Substitutions in a minibinder against a Pseudomonadota monooxygenase

The starting design is a 73-residue minibinder: MKKRASLSPEEKKEALAAIKRALRAIENGDDGKGMKILYEMSMKYPLPDKEVVKFMEKNLSEKQLNLLDSLYP

Its target is a monooxygenase from Pseudomonadota, or possibly one domain of it: MHIVQINYRRPDMPKAEWEARYTDERARQFLDVPGLLWKIWLDGEEERLAGGIYLFADRASAEAYAGGPIVARMQANPDFAEVSVRVFAVRRRMSEITRAPIDFDRLAAE

The predicted pose of the binder on its target:
């Protein structure tokens, strides 16, 4: 299992205009991302920060998302500042001890 | 899987066709289908980030690029 961590400073626009993009339908679209198990949606509140923490079933799906066309386009867009995209393998034992909300046995049962 | 230095002309044609199908799905209101196509293509043809951006800018219209930008969170 792998985590993609994406953070960025969102475009300089009225906060209400930006917040209008966070709809149930947009969240449901992420259910079709191959290998995505869950996403935690992040709000930087007053600091114009946004991003997400994404759990993927394997390294290939995590890397495909992190280097995919949407993320690559965002990284090249000057309207988005301080874009950070990182991929991590999950440390199972340490994460289990600290009660991470990760079902490590999901892939073994399959 | 190791990243490749470049795609063959035939592979580039296939990747572009997949991107265009994905954008058509998004234009028709099926953003989930569009995202699935884009990321399945990225798993088949993993490119370095700069090469993905260059490929899209070379082959997509400004309208299509703006449509991709509307899919970020």

All structures and binding outcomes here come from computational prediction, not measurement.

The binder's second helix lays M35, L38, Y39 and M43 across a largely nonpolar target surface that includes F30, P34, A64, Y65, P69 and I70. From the third helix, V52, V53 and M56 cover target P69, A72, R73 and A76. Binder E57 and D69 form salt bridges with target R73, while the end of the binder chain, L71 to P73, hydrogen-bonds to target Y8, R21 and R26. Substitutions are always in the binder. Each mutant is compared with the reference, the best design so far, beginning with this one.

1. Does M35N+Y72F make the binder stick better to the target? No, predicted binding stays roughly where it was. M35 rests against target Q29 and F30, whereas the shorter, polar N35 only grazes target Q29 and I70. F72 keeps the tyrosine's contact with target F80 and its backbone hydrogen bond to target R26, but loses the contact with target W18 and the hydrogen bond to target R21. The contacts do not explain why these losses cost so little. Neither substitution is kept.

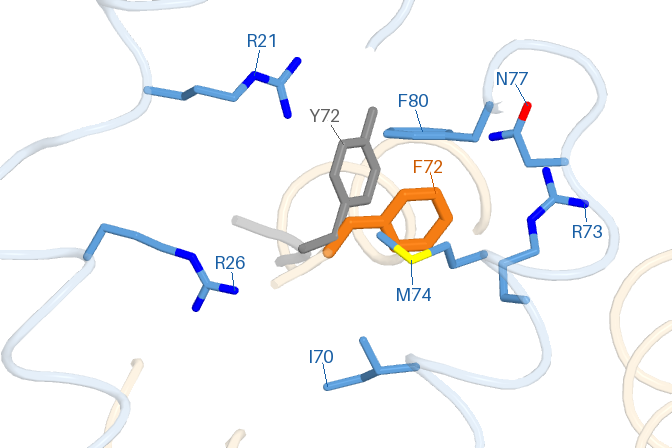
Y72F is shown with the old side chain in gray, the new one in orange and target residues, including R21, R26 and F80, in blue. Each close-up shows one of several predicted models, with close polar atoms joined by dashes; the text counts only contacts that most of the models share.

2. How does Y39F compare with the reference? It probably matches it, and is not kept. Without its hydroxyl, the ring still meets target P34 and Y65, but trades target A64 and I70 for V33. Elsewhere, binder L71 loses its backbone hydrogen bond to target R26, and binder D31 nears the like-charged target E25. The hydroxyl appears dispensable in this mostly nonpolar patch.

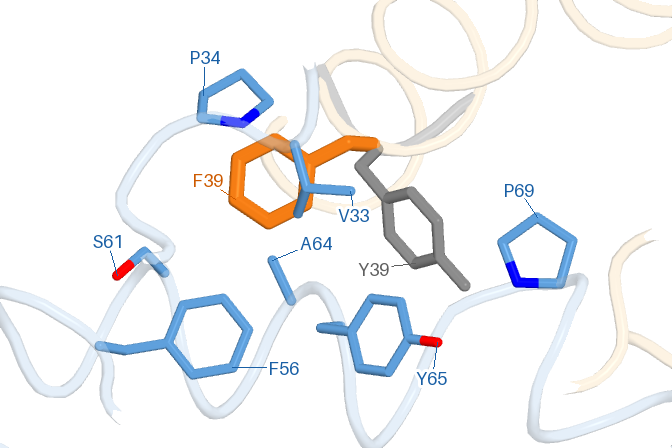
Y39F is shown among target V33, P34, A64 and Y65.

3. Is K36R a stronger binder, a weaker binder or no change? No change is predicted, so the reference stands. Lysine and arginine both lie against target D32 from the second helix, and binder L68 gains a contact with target R73. One long, positive side chain seems to serve as well as the other.

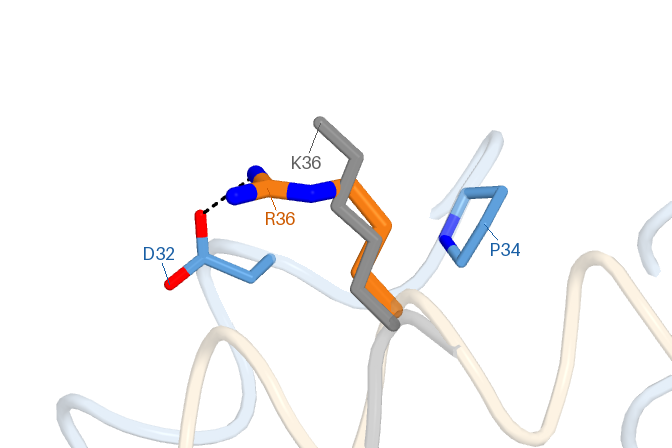
K36R is shown beside target D32 and P34.

4. Does K36R+L68K improve binding? No, it makes predicted binding worse and is dropped. In the reference, K36 touches target D32, and L68, in the fourth helix, just brushes target I70. The mutant cannot be placed reliably, so its contacts are unknown. Since K36R alone is neutral, suspicion falls on L68K, which may bring an unwelcome positive charge near target R73.

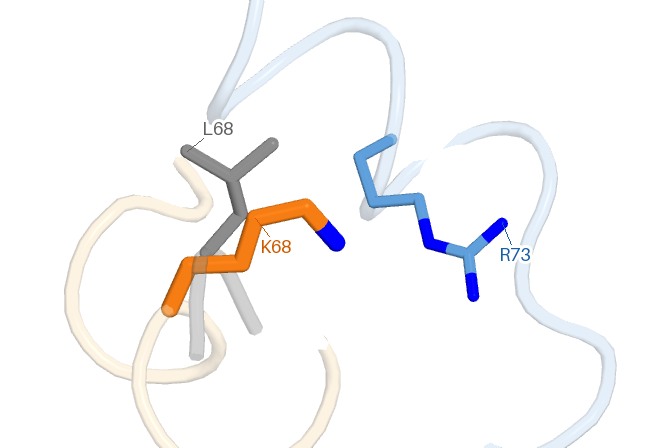
L68K is shown near target R73, with the mutant laid onto the reference's pose.

5. How does E40V fare against the reference? It probably performs about equally, and is not adopted. E40, in the second helix, only skims target P34, so removing its charge may sacrifice little. The mutant's position on the target is uncertain, however, and nothing firm can be said about what the valine touches.

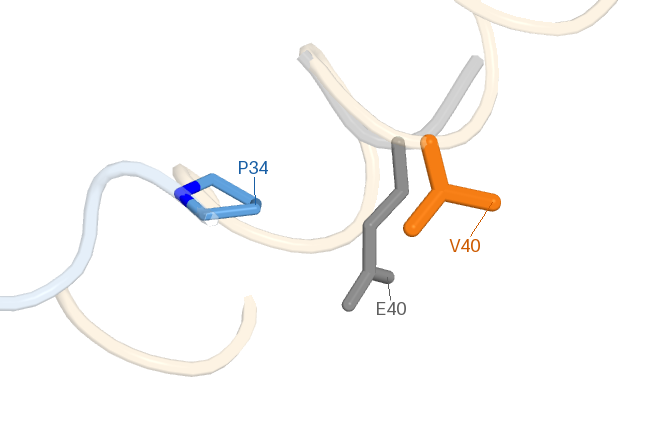
E40V is shown next to target P34.

6. Where does Y39M+V52Y belong: stronger, weaker or unchanged? It is predicted to be stronger and becomes the reference. M39 keeps the tyrosine's contacts with target P34, A64 and Y65, gives up target I70 and reaches target V33, F56 and S61, perhaps because a flexible chain follows this surface more closely. Y52 stays on target P69 and exchanges target A72 for G68, where the lack of a side chain may leave room for a ring. Binder S42 now hydrogen-bonds to the backbone of target A64, while binder L71 loses its bond to target R26. Neither substitution can be credited alone.

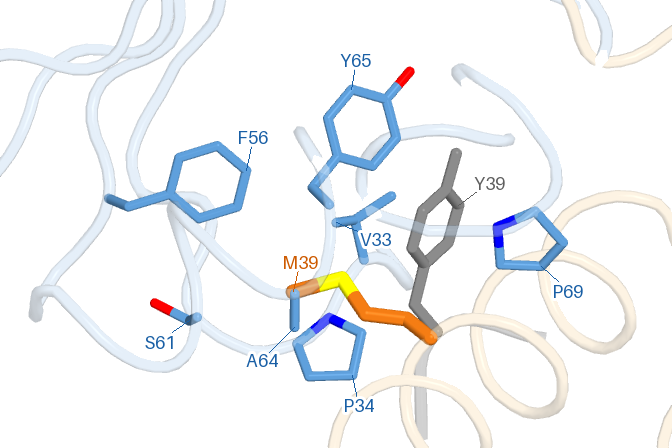
Y39M is shown among target V33, P34, F56, S61, A64 and Y65.

7. Does S42L+L68H tighten the binder's hold? No, modelled binding worsens, and the pair is discarded. Leucine lacks the hydroxyl with which S42 can bond to the backbone of target A64, and histidine puts a more polar ring where L68 leans on target R73. Either change could be responsible, and with no dependable placement for the mutant, the cause stays open.

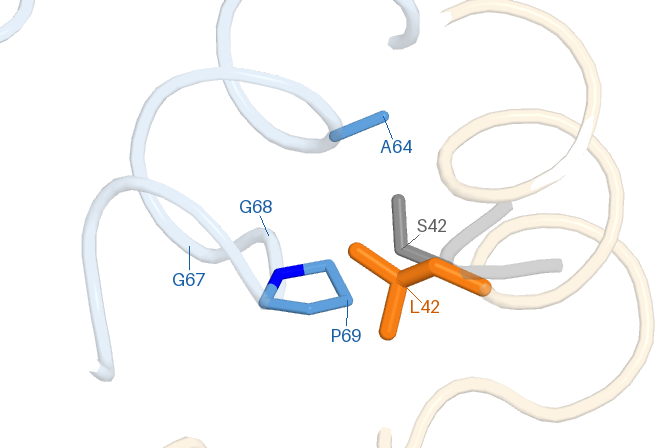
S42L is shown with target A64, G67, G68 and P69.

8. How does A5R+L38A measure up to the reference? It probably underperforms and is not kept. A5 lies in a loop without lasting target contact, whereas L38 covers target P69 and I70. Trimming that leucine plausibly removes useful nonpolar packing, but the mutant has no trustworthy bound arrangement, and an effect of the new arginine cannot be excluded.

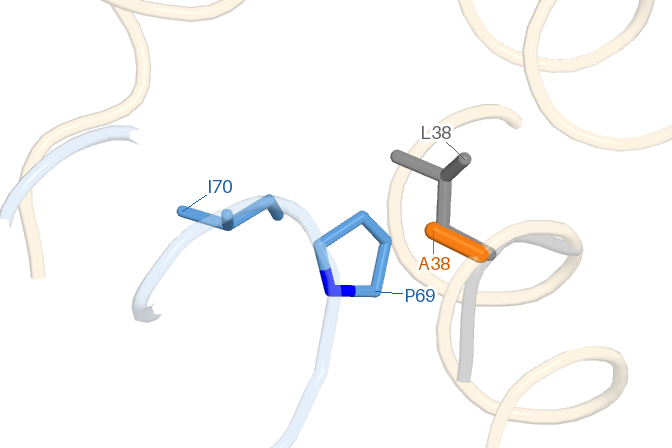
L38A is shown beside target P69 and I70.

9. Does L68I count as stronger, weaker or no change? It is a stronger binder in the prediction and is carried forward. L68 lies along target R73, while I68 settles against target I70. Isoleucine branches closer to the backbone, which may position the same nonpolar bulk more favorably. Binder S70 also gains a backbone hydrogen bond to target R26, although target Q29 loses its hydrogen bond from binder D31 and its contact with binder M35.

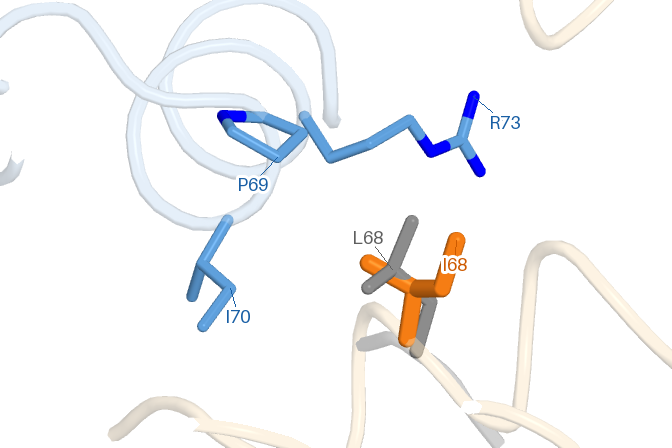
L68I is shown with target P69, I70 and R73.

10. Does L71E help the binder stick? Yes, it improves predicted binding, and this mutant becomes the reference. Like the leucine, E71 touches target I70 from the fourth helix, but it adds a salt bridge to target R26 and takes over the backbone hydrogen bond to that residue from binder S70. Binder D49 gains a hydrogen bond to target Q75, and binder M35 returns to target Q29. An acid suits the neighboring arginine, though the gain need not come from that pairing alone.

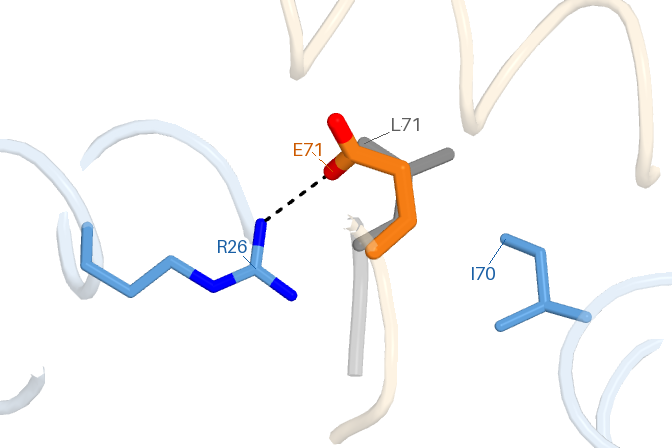
L71E is shown with target R26 and I70.

11. How does I68F perform relative to the reference? It probably does worse, so isoleucine stays. I68 now touches both target I70 and R73, and the phenylalanine keeps these and adds target P69. Around it, however, binder M56 loses its contact with target R73, binder Y72 its hydrogen bond to that arginine's backbone, and binder D49 its bond to target Q75. The larger ring may unsettle its neighbors.

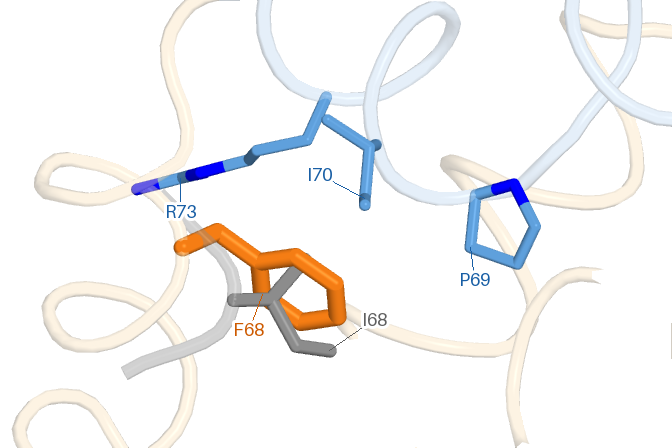
I68F is shown with target P69, I70 and R73.

12. Is M35F+V53A stronger, weaker or much the same? It is predicted to be far weaker and is rejected. F35 retains the methionine's contacts with target Q29, F30 and V33 and extends to target R26 and I70, while binder M39 loses target F56. V53 sits against target A72 and A76, but A53 scarcely reaches even the former. Crowding at position 35, a gap at position 53 or both could account for the drop.

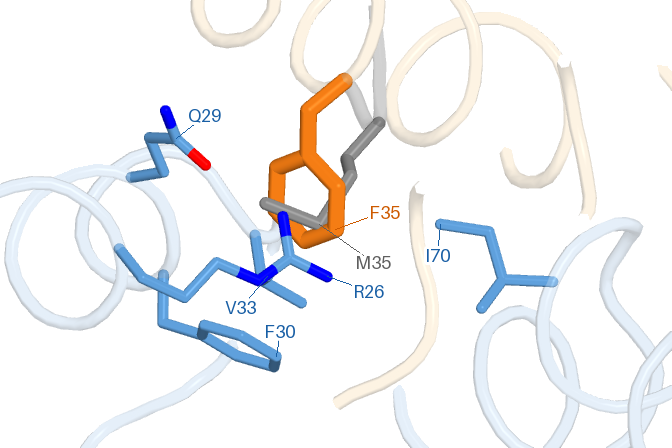
M35F is shown among target R26, Q29, F30, V33 and I70.

13. Does M39I+D49A give better binding? Yes, computed binding improves, and both substitutions are carried forward. I39 holds target P34, A64 and Y65 but lacks the methionine's reach to target V33, F56 and S61. In the third helix, A49 keeps the aspartate's contact with target A72 without its hydrogen bond to target Q75. Binder K36 regains target D32, but the changes are mostly losses and do not explain the result. A less flexible side chain at 39 or one fewer charge at the interface might help.

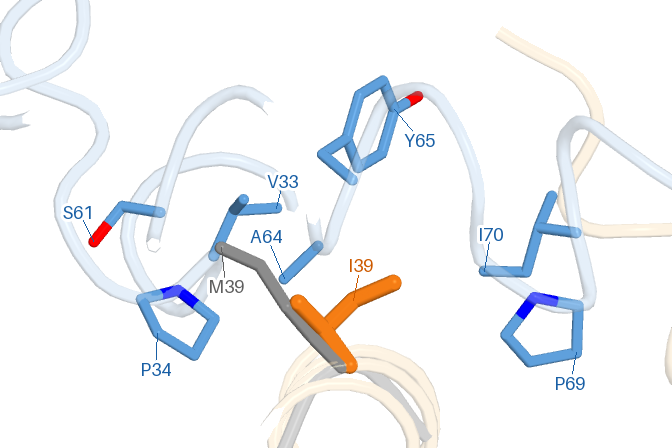
M39I is shown among target V33, P34, S61, A64 and Y65.

14. How does D31P stand against the reference? It probably falls short and is left behind. Both aspartate and proline touch target Q29 from the start of the second helix, but binder M35 loses that same residue and binder I68 loses target I70. Proline's constrained backbone may shift how the helix is seated.

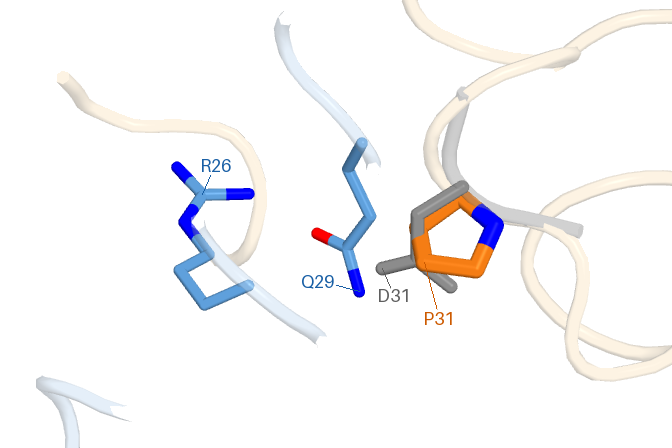
D31P is shown near target R26 and Q29.

15. Which describes L38E: stronger, weaker or unchanged? Far weaker, according to the prediction, so leucine stays. E38 still touches target I70 but no longer covers target P69. Despite some new contacts from binder K3 and I39, binder M35, L65 and I68 lose target V33, R73 and I70, respectively. The likely problem is the cost of drawing a charged group out of water onto a nonpolar patch.

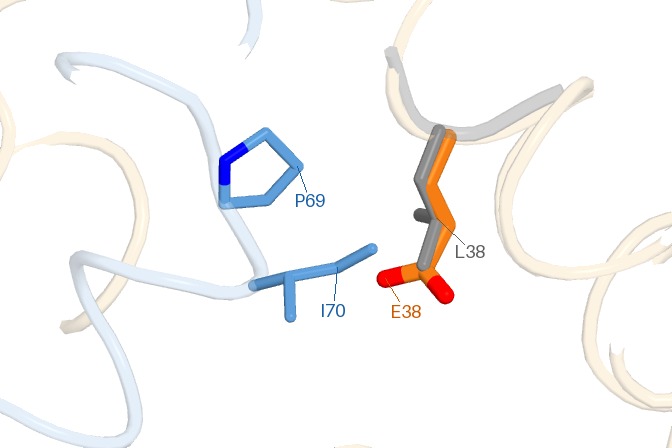
L38E is shown beside target P69 and I70.

16. Does E71L make the binder hold on better? No, expected binding is about the same, and glutamate is retained. Leucine keeps the contact with target I70 but gives up the salt bridge to target R26, whose hydrogen bond passes to the backbone of binder S70. Binder Y52 picks up target G68 and P69, while binder I68 loses target I70 and R73. In this setting the salt bridge seems dispensable, even though L71E was favored earlier.

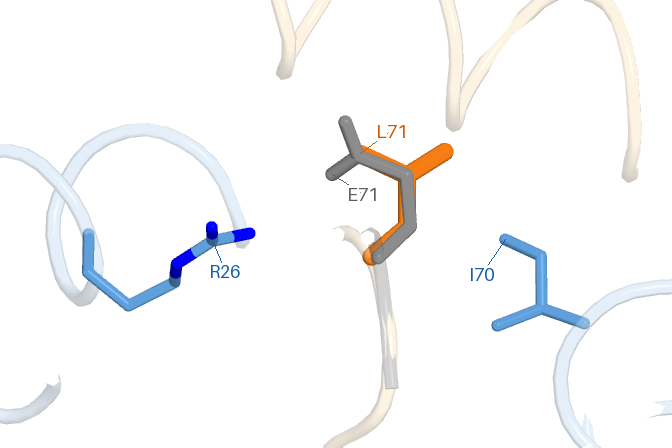
E71L is shown with target R26 and I70.

17. How does I68L rate beside the reference? It probably underperforms and is not kept. Leucine touches target R73 but lacks the isoleucine's contact with target I70. Binder M56 also loses target R73, though binder P73 gains target I6. This agrees with the earlier L68I result and, as the two side chains are the same size, suggests a preference of shape.

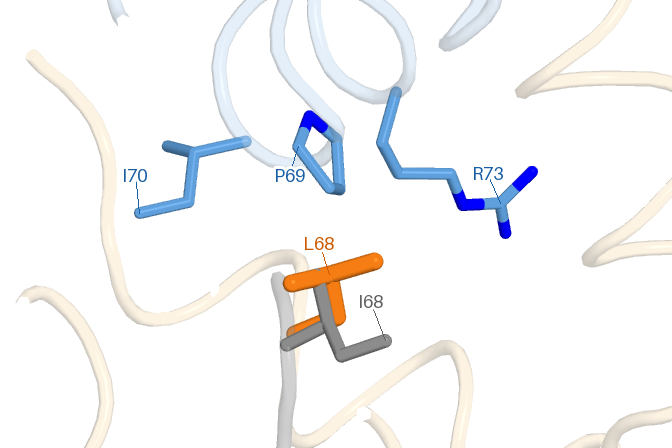
I68L is shown with target P69, I70 and R73.

18. Should K3R be classed as stronger, weaker or no change? It is predicted to be stronger and becomes the reference. K3, in the binder's opening loop, makes only glancing contact with target E63 and G67. R3 hydrogen-bonds to the backbone of target E63 and lies against target G67, while binder Y52 settles onto target G68 and P69. The charge is unchanged, so arginine's longer reach and broader hydrogen-bonding group probably make the difference.

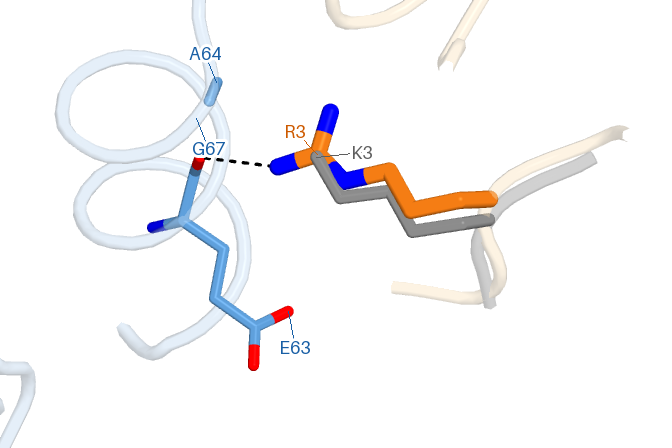
K3R is shown with target E63, A64 and G67.

The best design overall is K3R+Y39I+D49A+V52Y+L68I+L71E, which has a confidently modelled interface and is predicted to bind far better than the start: MKRRASLSPEEKKEALAAIKRALRAIENGDDGKGMKILIEMSMKYPLPAKEYVKFMEKNLSEKQLNLIDSEYP

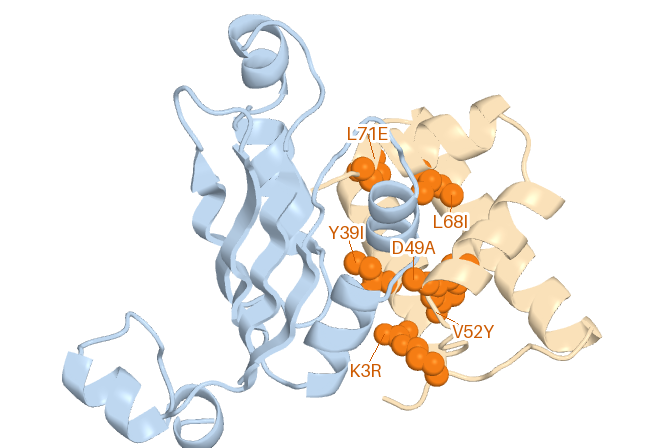
The final complex is shown with the target in pale blue, the binder in pale orange and the side chains that differ from the start as orange spheres.

Against this target, the predictions favor a nonpolar center of well-fitted side chains. Binder L38 covers target P69 and I70, M35 and I39 share the surface formed by target F30, V33, P34, A64 and Y65, and I68 meets target I70 and R73. The evidence is clearest for keeping position 38 nonpolar and for isoleucine over leucine or phenylalanine at 68. In the third helix, A49, Y52, V53 and M56 line the target from G68 to A76, although A49 and Y52, like I39, are supported only as parts of paired substitutions.

Around that center, the favored design uses polar groups. Binder R3 and S42 hydrogen-bond to the target backbone at E63 and A64, and binder E57 and D69 pair with target R73. Binder E71 pairs with target R26, though leucine can do about as well there. At the chain's end, Y72 and P73 add backbone hydrogen bonds to target Y8, R21 and R26.

The predictions argue most strongly against an acid at binder position 38 and against M35F+V53A. They also disfavor proline at 31, the pairs A5R+L38A and S42L+L68H, and probably lysine at 68. Touching more of the target is no guarantee of better predicted binding, since a larger side chain can gain contacts while its neighbors lose theirs.